Biochemist: Which surface of the target does this minibinder cover? The target is a cold shock domain-containing protein from Zooshikella.

Its sequence is: MNTQCVGHVKWYCQNNGIGCIDIDGVIQVYINHSSFKEPGRYQLTPGQEVRLLLSRKGKGTHLASHVSPI

The 75-residue starting binder is: HLLSSKEERRALSRLLKRLFREFKRQAGKNPVFREMIRQMGRDVKDIVKEGSIEDLREQAELLQEFIESIVRGNQ

In silico complex, binder last:
């Protein structure tokens, strides 16, 4: 079961399509090209708010899915 | 010929460690990834020590995807 969250972009590297989203200053989740609903080139800036799904429940690095600007 | 759960876990742990070394090598070229590398290292260590087979498998797939993204963007 996926948890819908709101976070803000901590950093985003457009050349690699990799970034980090902060949720409430507590959880850091990462994004890559598979984190977006549609293929494309995205521009995200630090501080930008985004909606996302957080699906990994076990141990390990969190990857966001369904990332979209608010 | 199936591996036992213990043998599969060992193989996945070795793969995960190799993928992390490659991730660190590729991502280390750009200082923006420095904190991500440190966090990933902690996550890998935790999973190798206490993770399930599924945790190991998922982390390896995640590392491979990040490596591909870094290599592609460096070209």
């Amino acid at each position: 079961m996926n948890t819908q969250c709101v976070g803000h972009v901590k950093w985003y590297c457009q050349n690699n399509g990799i970034g980090c989203i902060d949720i409430d200053g507590v959880i850091q989740v990462y994004i890559n090209h598979s984190s977006f609903k549609e293929p494309g080139r995205y521009q995200l800036t630090p501080g930008q708010e985004v909606r996302l799904l957080l699906s990994r429940k076990g141990k390990g690095t969190h990857l966001a899915s369904h990332v979209s600007p608010i | 010929h199936l591996l036992s759960s213990k043998e599969e876990r060992r193989a996945l742990s070795r793969l995960l460690k190799r993928l992390f070394r490659e991730f660190k090598r590729q991502a280390g070229k750009n200082p923006v990834f420095r904190e991500m590398i440190r966090q990933m290292g902690r996550d890998v260590k935790d999973i190798v020590k206490e993770g399930s087979i599924e945790d190991l498998r998922e982390q390896a797939e995640l590392l491979q995807e990040f490596i591909e993204s870094i290599v592609r963007g460096n070209q």

Structural biologist: The binder's second and third helices cover a strand surface bearing Trp11, Ile18 and Tyr30, along with loops that include Asn16, Asn32 and the stretch from Arg56 to Leu63. All structures and binding outcomes here are computed, not measured. Mutations and bare position numbers refer to the binder, and named residues belong to the target unless we say otherwise.

Biochemist: The first candidate has D46K and E58A. Position 46 grazes Lys59, and 58 forms a salt bridge with Arg56. Beneficial, detrimental or neutral?

Structural biologist: Neutral, by prediction, so the starting design stays. Neither new residue holds a steady contact, which suggests that this salt bridge is dispensable.

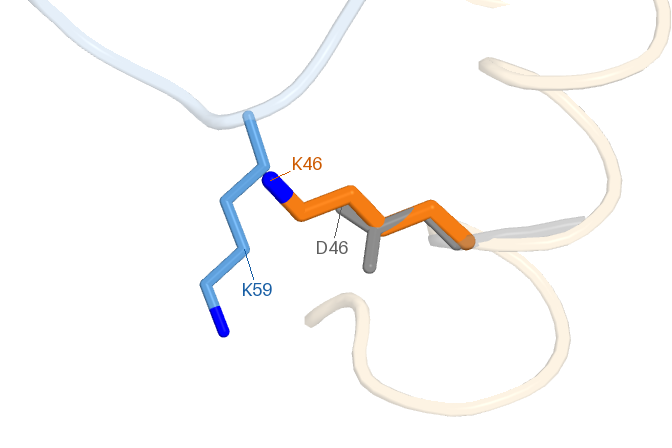
D46K is shown near target Lys59, with the old side chain gray, the new one orange and target residues blue. Each close-up shows one of several predicted models, with close polar atoms joined by dashes; the text follows the consensus of the predictions, so the two can differ.

Biochemist: Take E50W, D55W, L62H and G73L. Position 50 pairs with Lys59, 55 hydrogen-bonds to Arg56 and Lys59, 62 rests on Thr61 and Leu63, and 73 skims Asn15 and Asn16. Keep or toss?

Structural biologist: Toss; predicted binding is far worse, and no reliable binding arrangement emerges. Two tryptophans may crowd the Lys59 loop, but no mutation can be singled out.

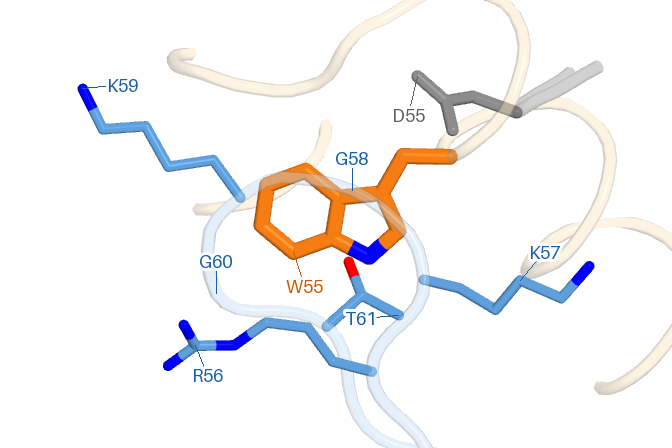
D55W is shown with the target loop from Arg56 to Thr61.

Biochemist: Now V32I, I47V, L62I and I70L. Position 32 touches Trp11, 47 meets Lys59 and Gly60, 62 covers Thr61 and Leu63, and 70 contacts Asn16 and Ile18. True or false: this would outperform the start?

Structural biologist: True, it is predicted to, and it becomes the best design so far. Position 32 adds Cys13, 47 lets go of Gly60, and the other two keep their partners. Elsewhere, 66 reaches Ile31, while 69 and 74 gain hydrogen bonds to Asn16. Together, these conservative swaps probably seat the helices more snugly.

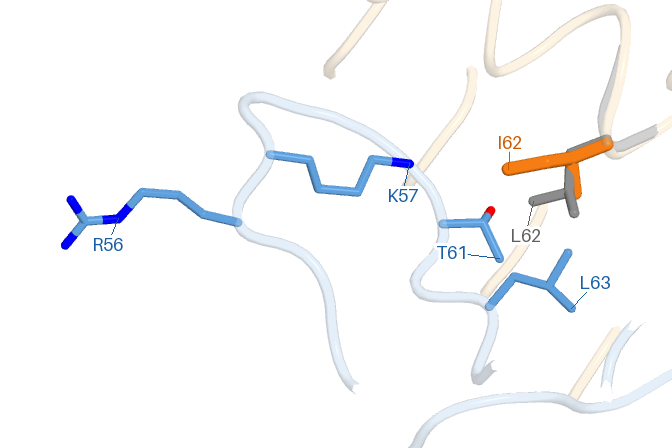
L62I is shown with target Arg56, Lys57, Thr61 and Leu63.

Biochemist: On that design come F33Y, D46L, E50K and L70F. Position 33 nestles among Trp11, Cys13, Asn16 and Ile18, 46 grazes Lys59, 50 pairs with it, and 70 contacts Asn16 and Ile18. Beneficial, detrimental or neutral?

Structural biologist: Neutral in the models, so none is adopted. The tyrosine hydrogen-bonds to Asn16 and the leucine leans on Lys59, but 50 loses its salt bridge and 70 its backbone hydrogen bond. Gains and losses may cancel.

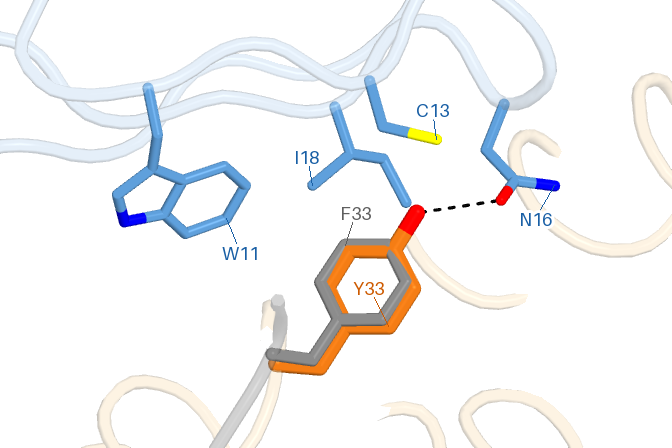
F33Y is shown with target Trp11, Cys13, Asn16 and Ile18.

Biochemist: What about E58Y and I62M? Here 58 only brushes Lys57, while 62 lies against Thr61 and Leu63. Keep or toss?

Structural biologist: Either; predicted binding is about the same, and the design stays as it is. The tyrosine lies against Arg56, and methionine retains both partners, apparently because another nonpolar side chain can do the same job.

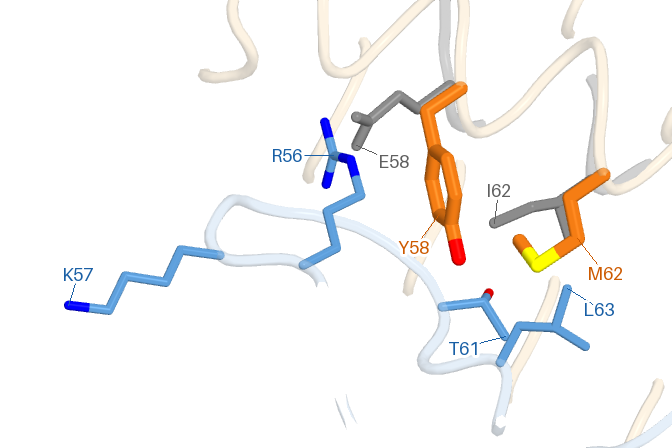
I62M and E58Y are shown with target Arg56, Lys57, Thr61 and Leu63.

Biochemist: Consider Q59S and L70H. Position 59 hydrogen-bonds to Thr61's side chain and backbone, and 70 contacts Asn16 and Ile18. True or false: this would beat the best design so far?

Structural biologist: False, it is expected to fall far behind. Serine keeps only the bond to Thr61's backbone, and histidine bonds to Asn16 but leaves Ile18. Positions 32 and 33 also lose Trp11, so disrupted hydrophobic packing is a likely cause.

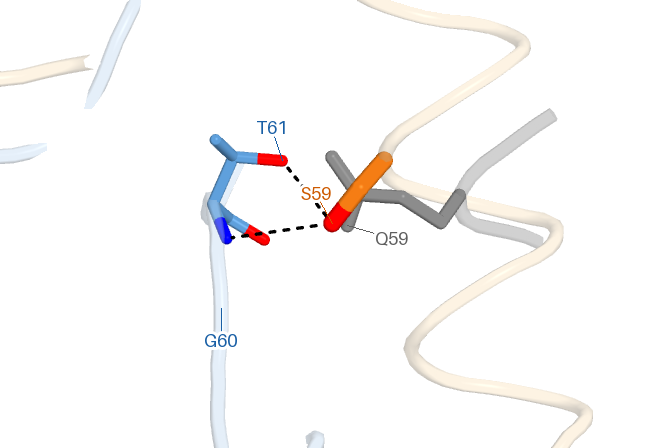
Q59S is shown with target Gly60 and Thr61.

Biochemist: Next are D43A and the reversion L70I. Position 43 sits against Gly60 and hydrogen-bonds to Thr61, while 70 meets Asn16 and Ile18. Beneficial, detrimental or neutral?

Structural biologist: Detrimental, as modelled. Isoleucine keeps the same partners, but alanine touches only Gly60, and 62 also loses Thr61. A looser hold on that loop may matter, though the reversion could contribute.

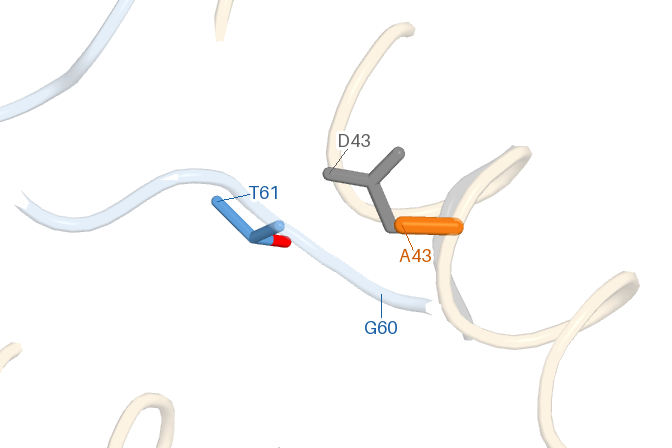
D43A is shown with target Gly60 and Thr61.

Biochemist: I62F and S69A change a residue on Thr61 and Leu63, and another that touches Ile18 and bonds to Asn16 through its backbone. Keep or toss?

Structural biologist: Either; computed binding hardly changes, and neither is carried forward. Both positions keep those contacts. There seems to be room for a ring at 62, and a backbone bond needs no serine hydroxyl.

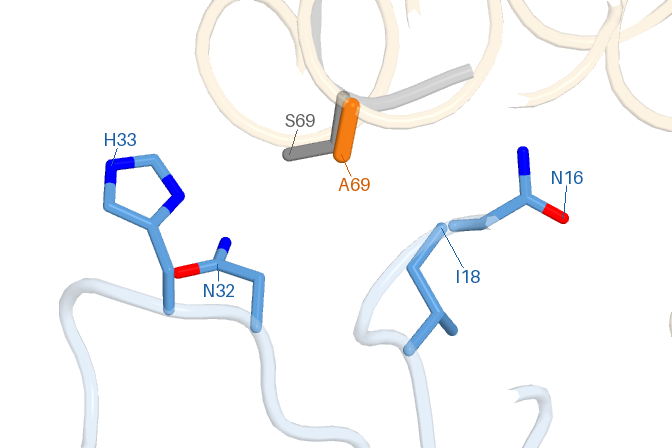
S69A is shown with target Asn16, Ile18, Asn32 and His33.

Biochemist: Then G51A and N74L. Position 51, in a binder loop, just reaches Lys59, and 74 hydrogen-bonds to Asn16. True or false: this candidate would come out ahead?

Structural biologist: False, the prediction is a tie, so the design is unchanged. Alanine stays peripheral. Leucine settles against Asn16 and Gly17, with a backbone-to-backbone bond to Asn15, plausibly an even trade.

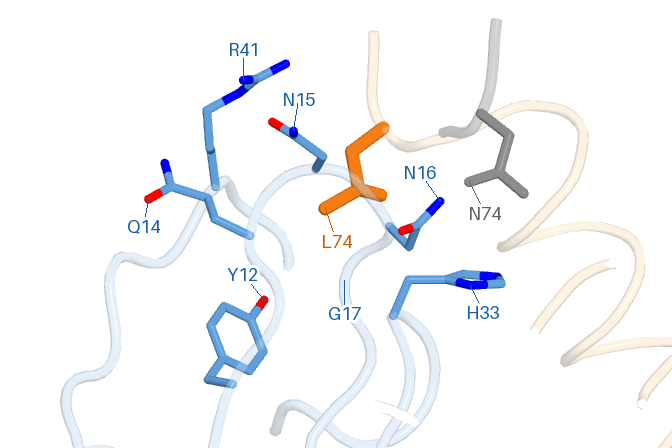
N74L is shown near target Asn15, Asn16 and Gly17, with the old binder laid onto the new pose.

Biochemist: How would you label Q39N with E65Q: beneficial, detrimental or neutral? Position 39 scarcely reaches Tyr30, and 65 hydrogen-bonds to Asn32.

Structural biologist: Beneficial, by prediction, and both join the best design so far. The shorter amide at 39 hydrogen-bonds to Tyr30, while glutamine at 65 bonds to Asn32 and Ser34. Amides both donate and accept hydrogen bonds, which may suit these polar partners, though the credit belongs to the pair.

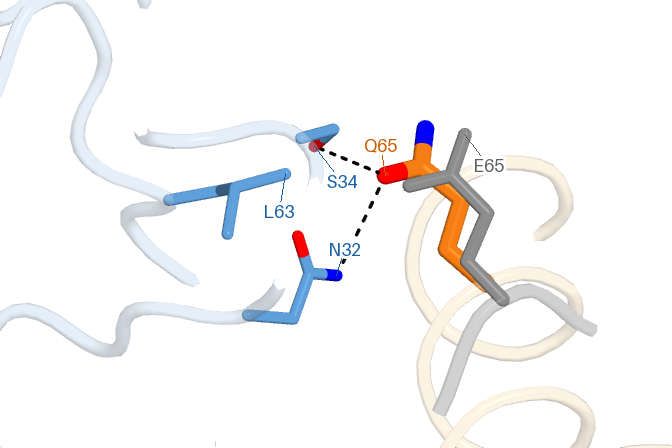
E65Q is shown with target Asn32, Ser34 and Leu63.

Biochemist: From there, take F33T, M36Y, V47N and E58Q. Positions 33 and 36 share Trp11 and Ile18, 47 touches Lys59, and 58 now pairs with Arg56. Keep or toss?

Structural biologist: Toss; modelled binding worsens sharply. The binder cannot be placed with confidence, so its new contacts are unknown. Removing the ring at 33 while enlarging 36 may spoil the fit around Trp11.

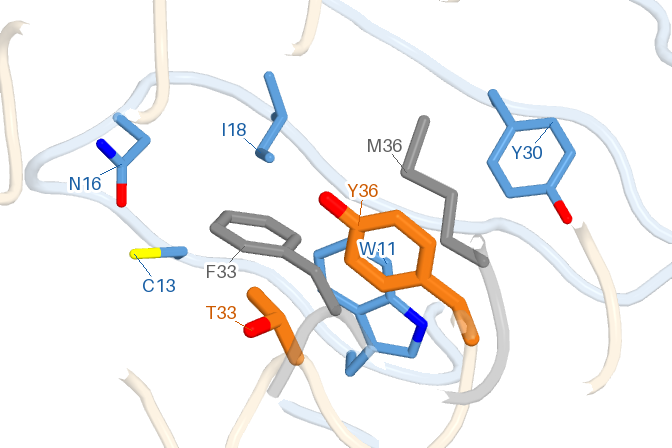
M36Y and F33T are shown with target Trp11, Cys13, Asn16, Ile18 and Tyr30.

Biochemist: Now D43E, D55Y, E58Y and Q65M. Position 43 bonds to Thr61, 55 to Arg56 and Lys59, 58 to Arg56, and 65 to Asn32 and Ser34. True or false: this would bind better?

Structural biologist: False, it is predicted to bind far worse. Tyrosine at 55 bonds to the backbone of Lys59 and Gly60, and methionine meets Leu63. However, the hydrogen bonds from 43 and 65 disappear, as do the salt bridges from 50 and 58. The combined polar losses probably outweigh the gains.

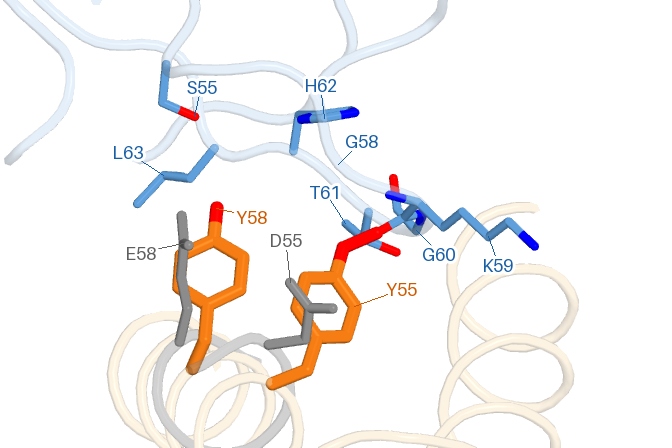
D55Y and E58Y are shown with target Ser55 and Gly58 through Leu63.

Biochemist: Another candidate carries E35K, M40K, Q59N and R72W. Position 35 pairs with Lys10, 40 touches Thr61, 59 bonds to Arg56 and Thr61, and 72 skims His33. Beneficial, detrimental or neutral?

Structural biologist: Neutral in the prediction, and not adopted. The Lys10 salt bridge goes, 59 and 72 have no stable contact, and 43 loses its Thr61 hydrogen bond. Position 40 finds Tyr30 and 58 pairs with Lys57, but the contacts don't fully explain the tie.

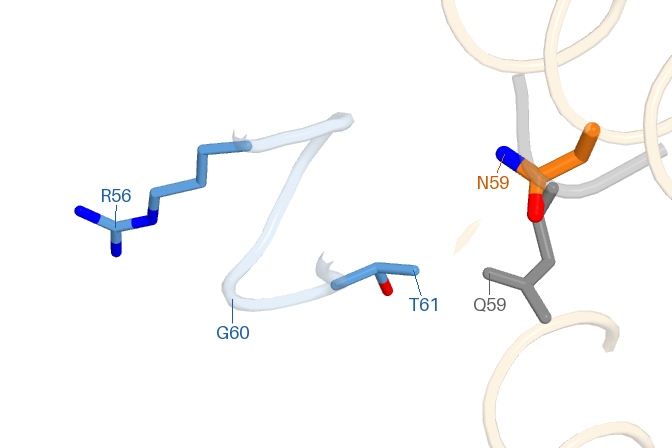
Q59N is shown with target Arg56, Gly60 and Thr61.

Biochemist: What of A11I with D43A? Position 11, in the first helix, has no lasting target contact, while 43 meets Gly60 and bonds to Thr61. Keep or toss?

Structural biologist: Toss; expected binding worsens. Alanine at 43 touches both partners without the hydrogen bond, and 55 and 58 lose Arg56. Since 11 still makes no contact, D43A is the likelier cause, although it isn't isolated.

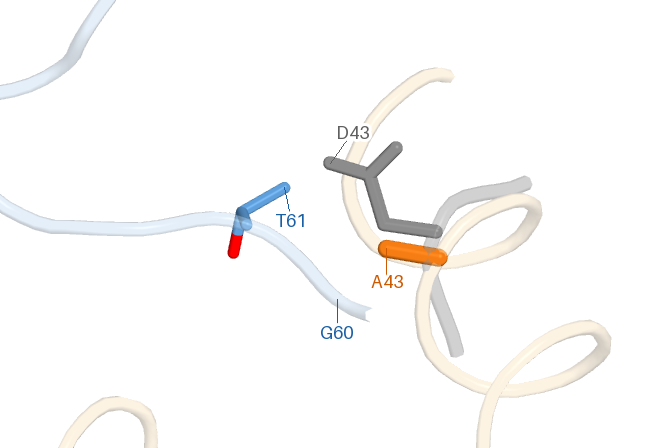
D43A is shown beside target Gly60 and Thr61.

Biochemist: For E68L and G73T, position 68 has no steady partner, and 73 brushes Asn15 and Asn16. True or false: this would outperform the best design so far?

Structural biologist: False, the two are predicted to tie, and neither mutation is kept. Both sites remain marginal, which probably explains it, while 74 trades its bond to Asn16 for one to Asn15's backbone.

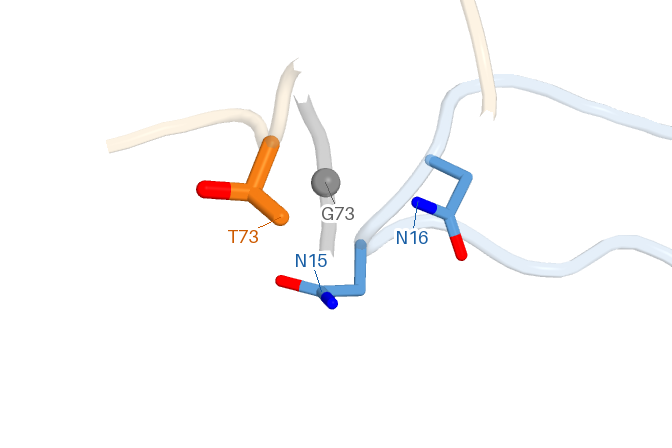
G73T is shown with target Asn15 and Asn16.

Biochemist: Consider F33L, N39I, G51E and I62N. Position 33 spans Trp11, Cys13, Asn16 and Ile18, 39 bonds to Tyr30, 51 grazes Lys59, and 62 covers Thr61 and Leu63. Beneficial, detrimental or neutral?

Structural biologist: Strongly detrimental, as computed. Leucine at 33 retains only Trp11, 39 loses its hydrogen bond, and 51 holds no contact. Asparagine at 62 swaps its packing for a bond to Thr61's backbone. Thinner nonpolar contact on both helices is a plausible reason.

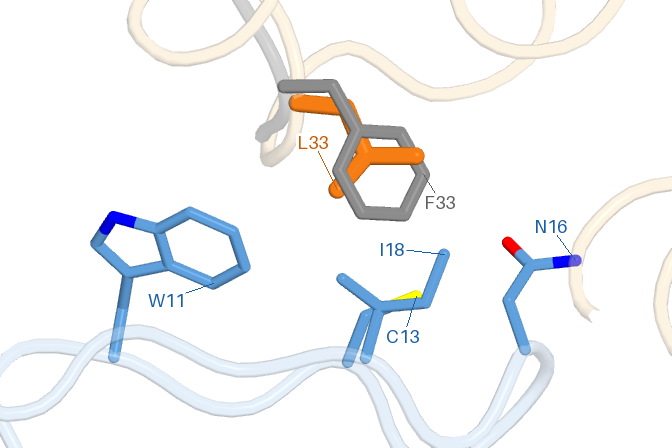
F33L is shown with target Trp11, Cys13, Asn16 and Ile18.

Biochemist: Next come E58S, Q59E, F66L and S69A. Position 58 pairs with Arg56, and 59 bonds to it and Thr61. Position 66 spans Ile18, Tyr30, Ile31, Asn32 and Leu63, while 69 contacts Asn16, Ile18 and His33. Keep or toss?

Structural biologist: Toss; predicted binding weakens. Position 59 still bonds to Thr61, but the links to Arg56 and His33 go, and 66 keeps only Ile18. Earlier ties include S69A and a shortened 58, so I suspect the missing ring, without proof.

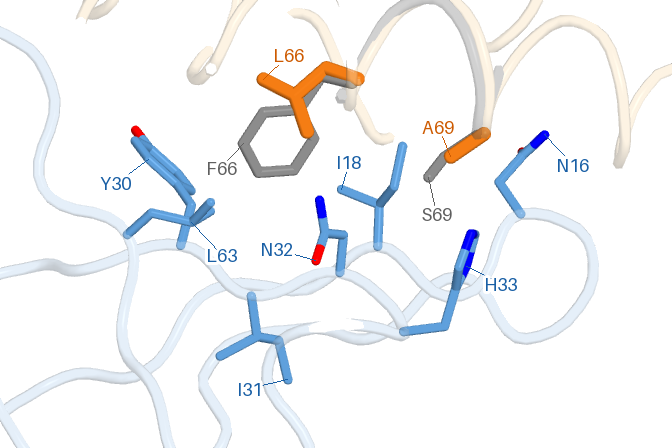
F66L and S69A are shown with target Asn16, Ile18, Tyr30 through His33, and Leu63.

Biochemist: Take M36W and D55W. Position 36 lies on Trp11, Ile18 and Tyr30, while 55 fits against Arg56, Gly58 and Lys59. True or false: this would bind better?

Structural biologist: False, it is expected to do far worse, and no dependable complex emerges. Tryptophan may be too bulky at either site. Both candidates containing D55W behave this way, though it never appears alone.

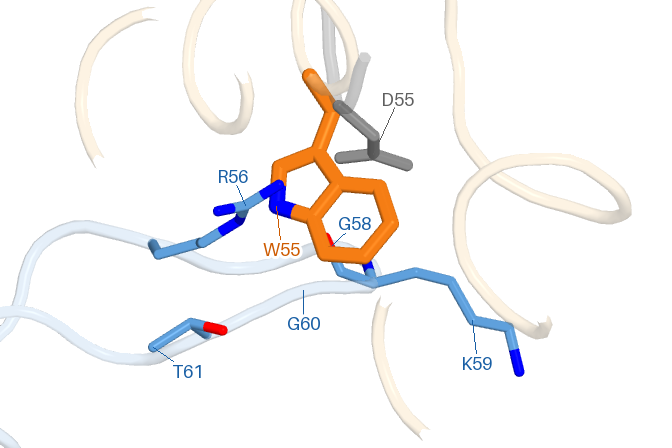
D55W is shown with target Arg56 and Gly58 through Thr61, with the variant laid onto the earlier design's pose.

Biochemist: And V47L with S69L? Position 47 touches Lys59, while 69 meets Ile18 and hydrogen-bonds to Asn16 and His33. Beneficial, detrimental or neutral?

Structural biologist: Detrimental, by prediction. Position 47 adds Gly60, and 69 presses against Asn32 and His33, but the hydrogen bonds from 69 to His33 and from 65 to Ser34 vanish. Alanine seems tolerated at 69, so added bulk is a likelier problem than the missing hydroxyl.

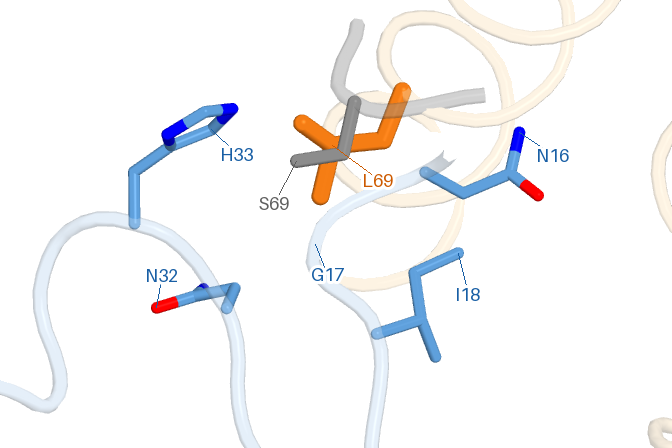
S69L is shown with target Asn16, Gly17, Ile18, Asn32 and His33.

Biochemist: Which design is best overall?

Structural biologist: The one carrying V32I, Q39N, I47V, L62I, E65Q and I70L. It has a confidently modelled interface and is predicted to bind far better than the start.

Its sequence is: HLLSSKEERRALSRLLKRLFREFKRQAGKNPIFREMIRNMGRDVKDVVKEGSIEDLREQAEILQQFIESLVRGNQ

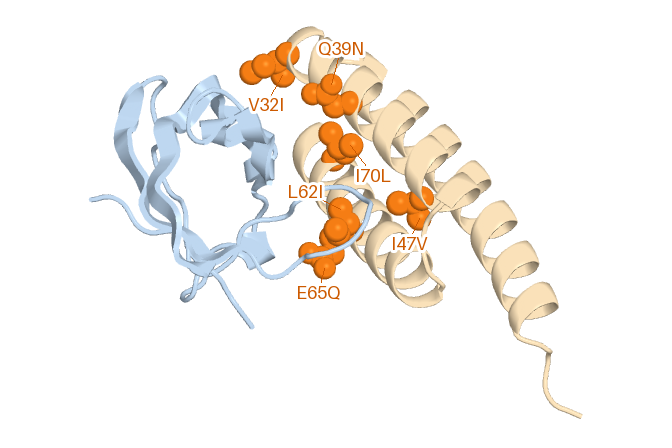
The whole final complex is shown with the target pale blue, the binder pale orange and side chains that differ from the start as orange spheres.

Biochemist: So what does this target want from a binder?

Structural biologist: The predictions favor a hydrophobic center over Trp11, Ile18 and Tyr30, supplied by the binder's Phe33, Met36 and Phe66 and flanked by its Ile32 and Leu70. Position 62 tolerates several nonpolar shapes against Thr61 and Leu63. Around that center, they favor amides at 39 and 65 for Tyr30, Asn32 and Ser34. They also favor aspartates at 43 and 55 and valine at 47 along the Arg56 to Thr61 loop, and a small residue at 69.

Because the mutations come in groups, each preference is an inference. With that caution, the predictions argue against removing the rings at 33 or 66, putting polar residues at 62 or 70, trimming 43 to alanine, or adding bulk at 36, 55 or 69.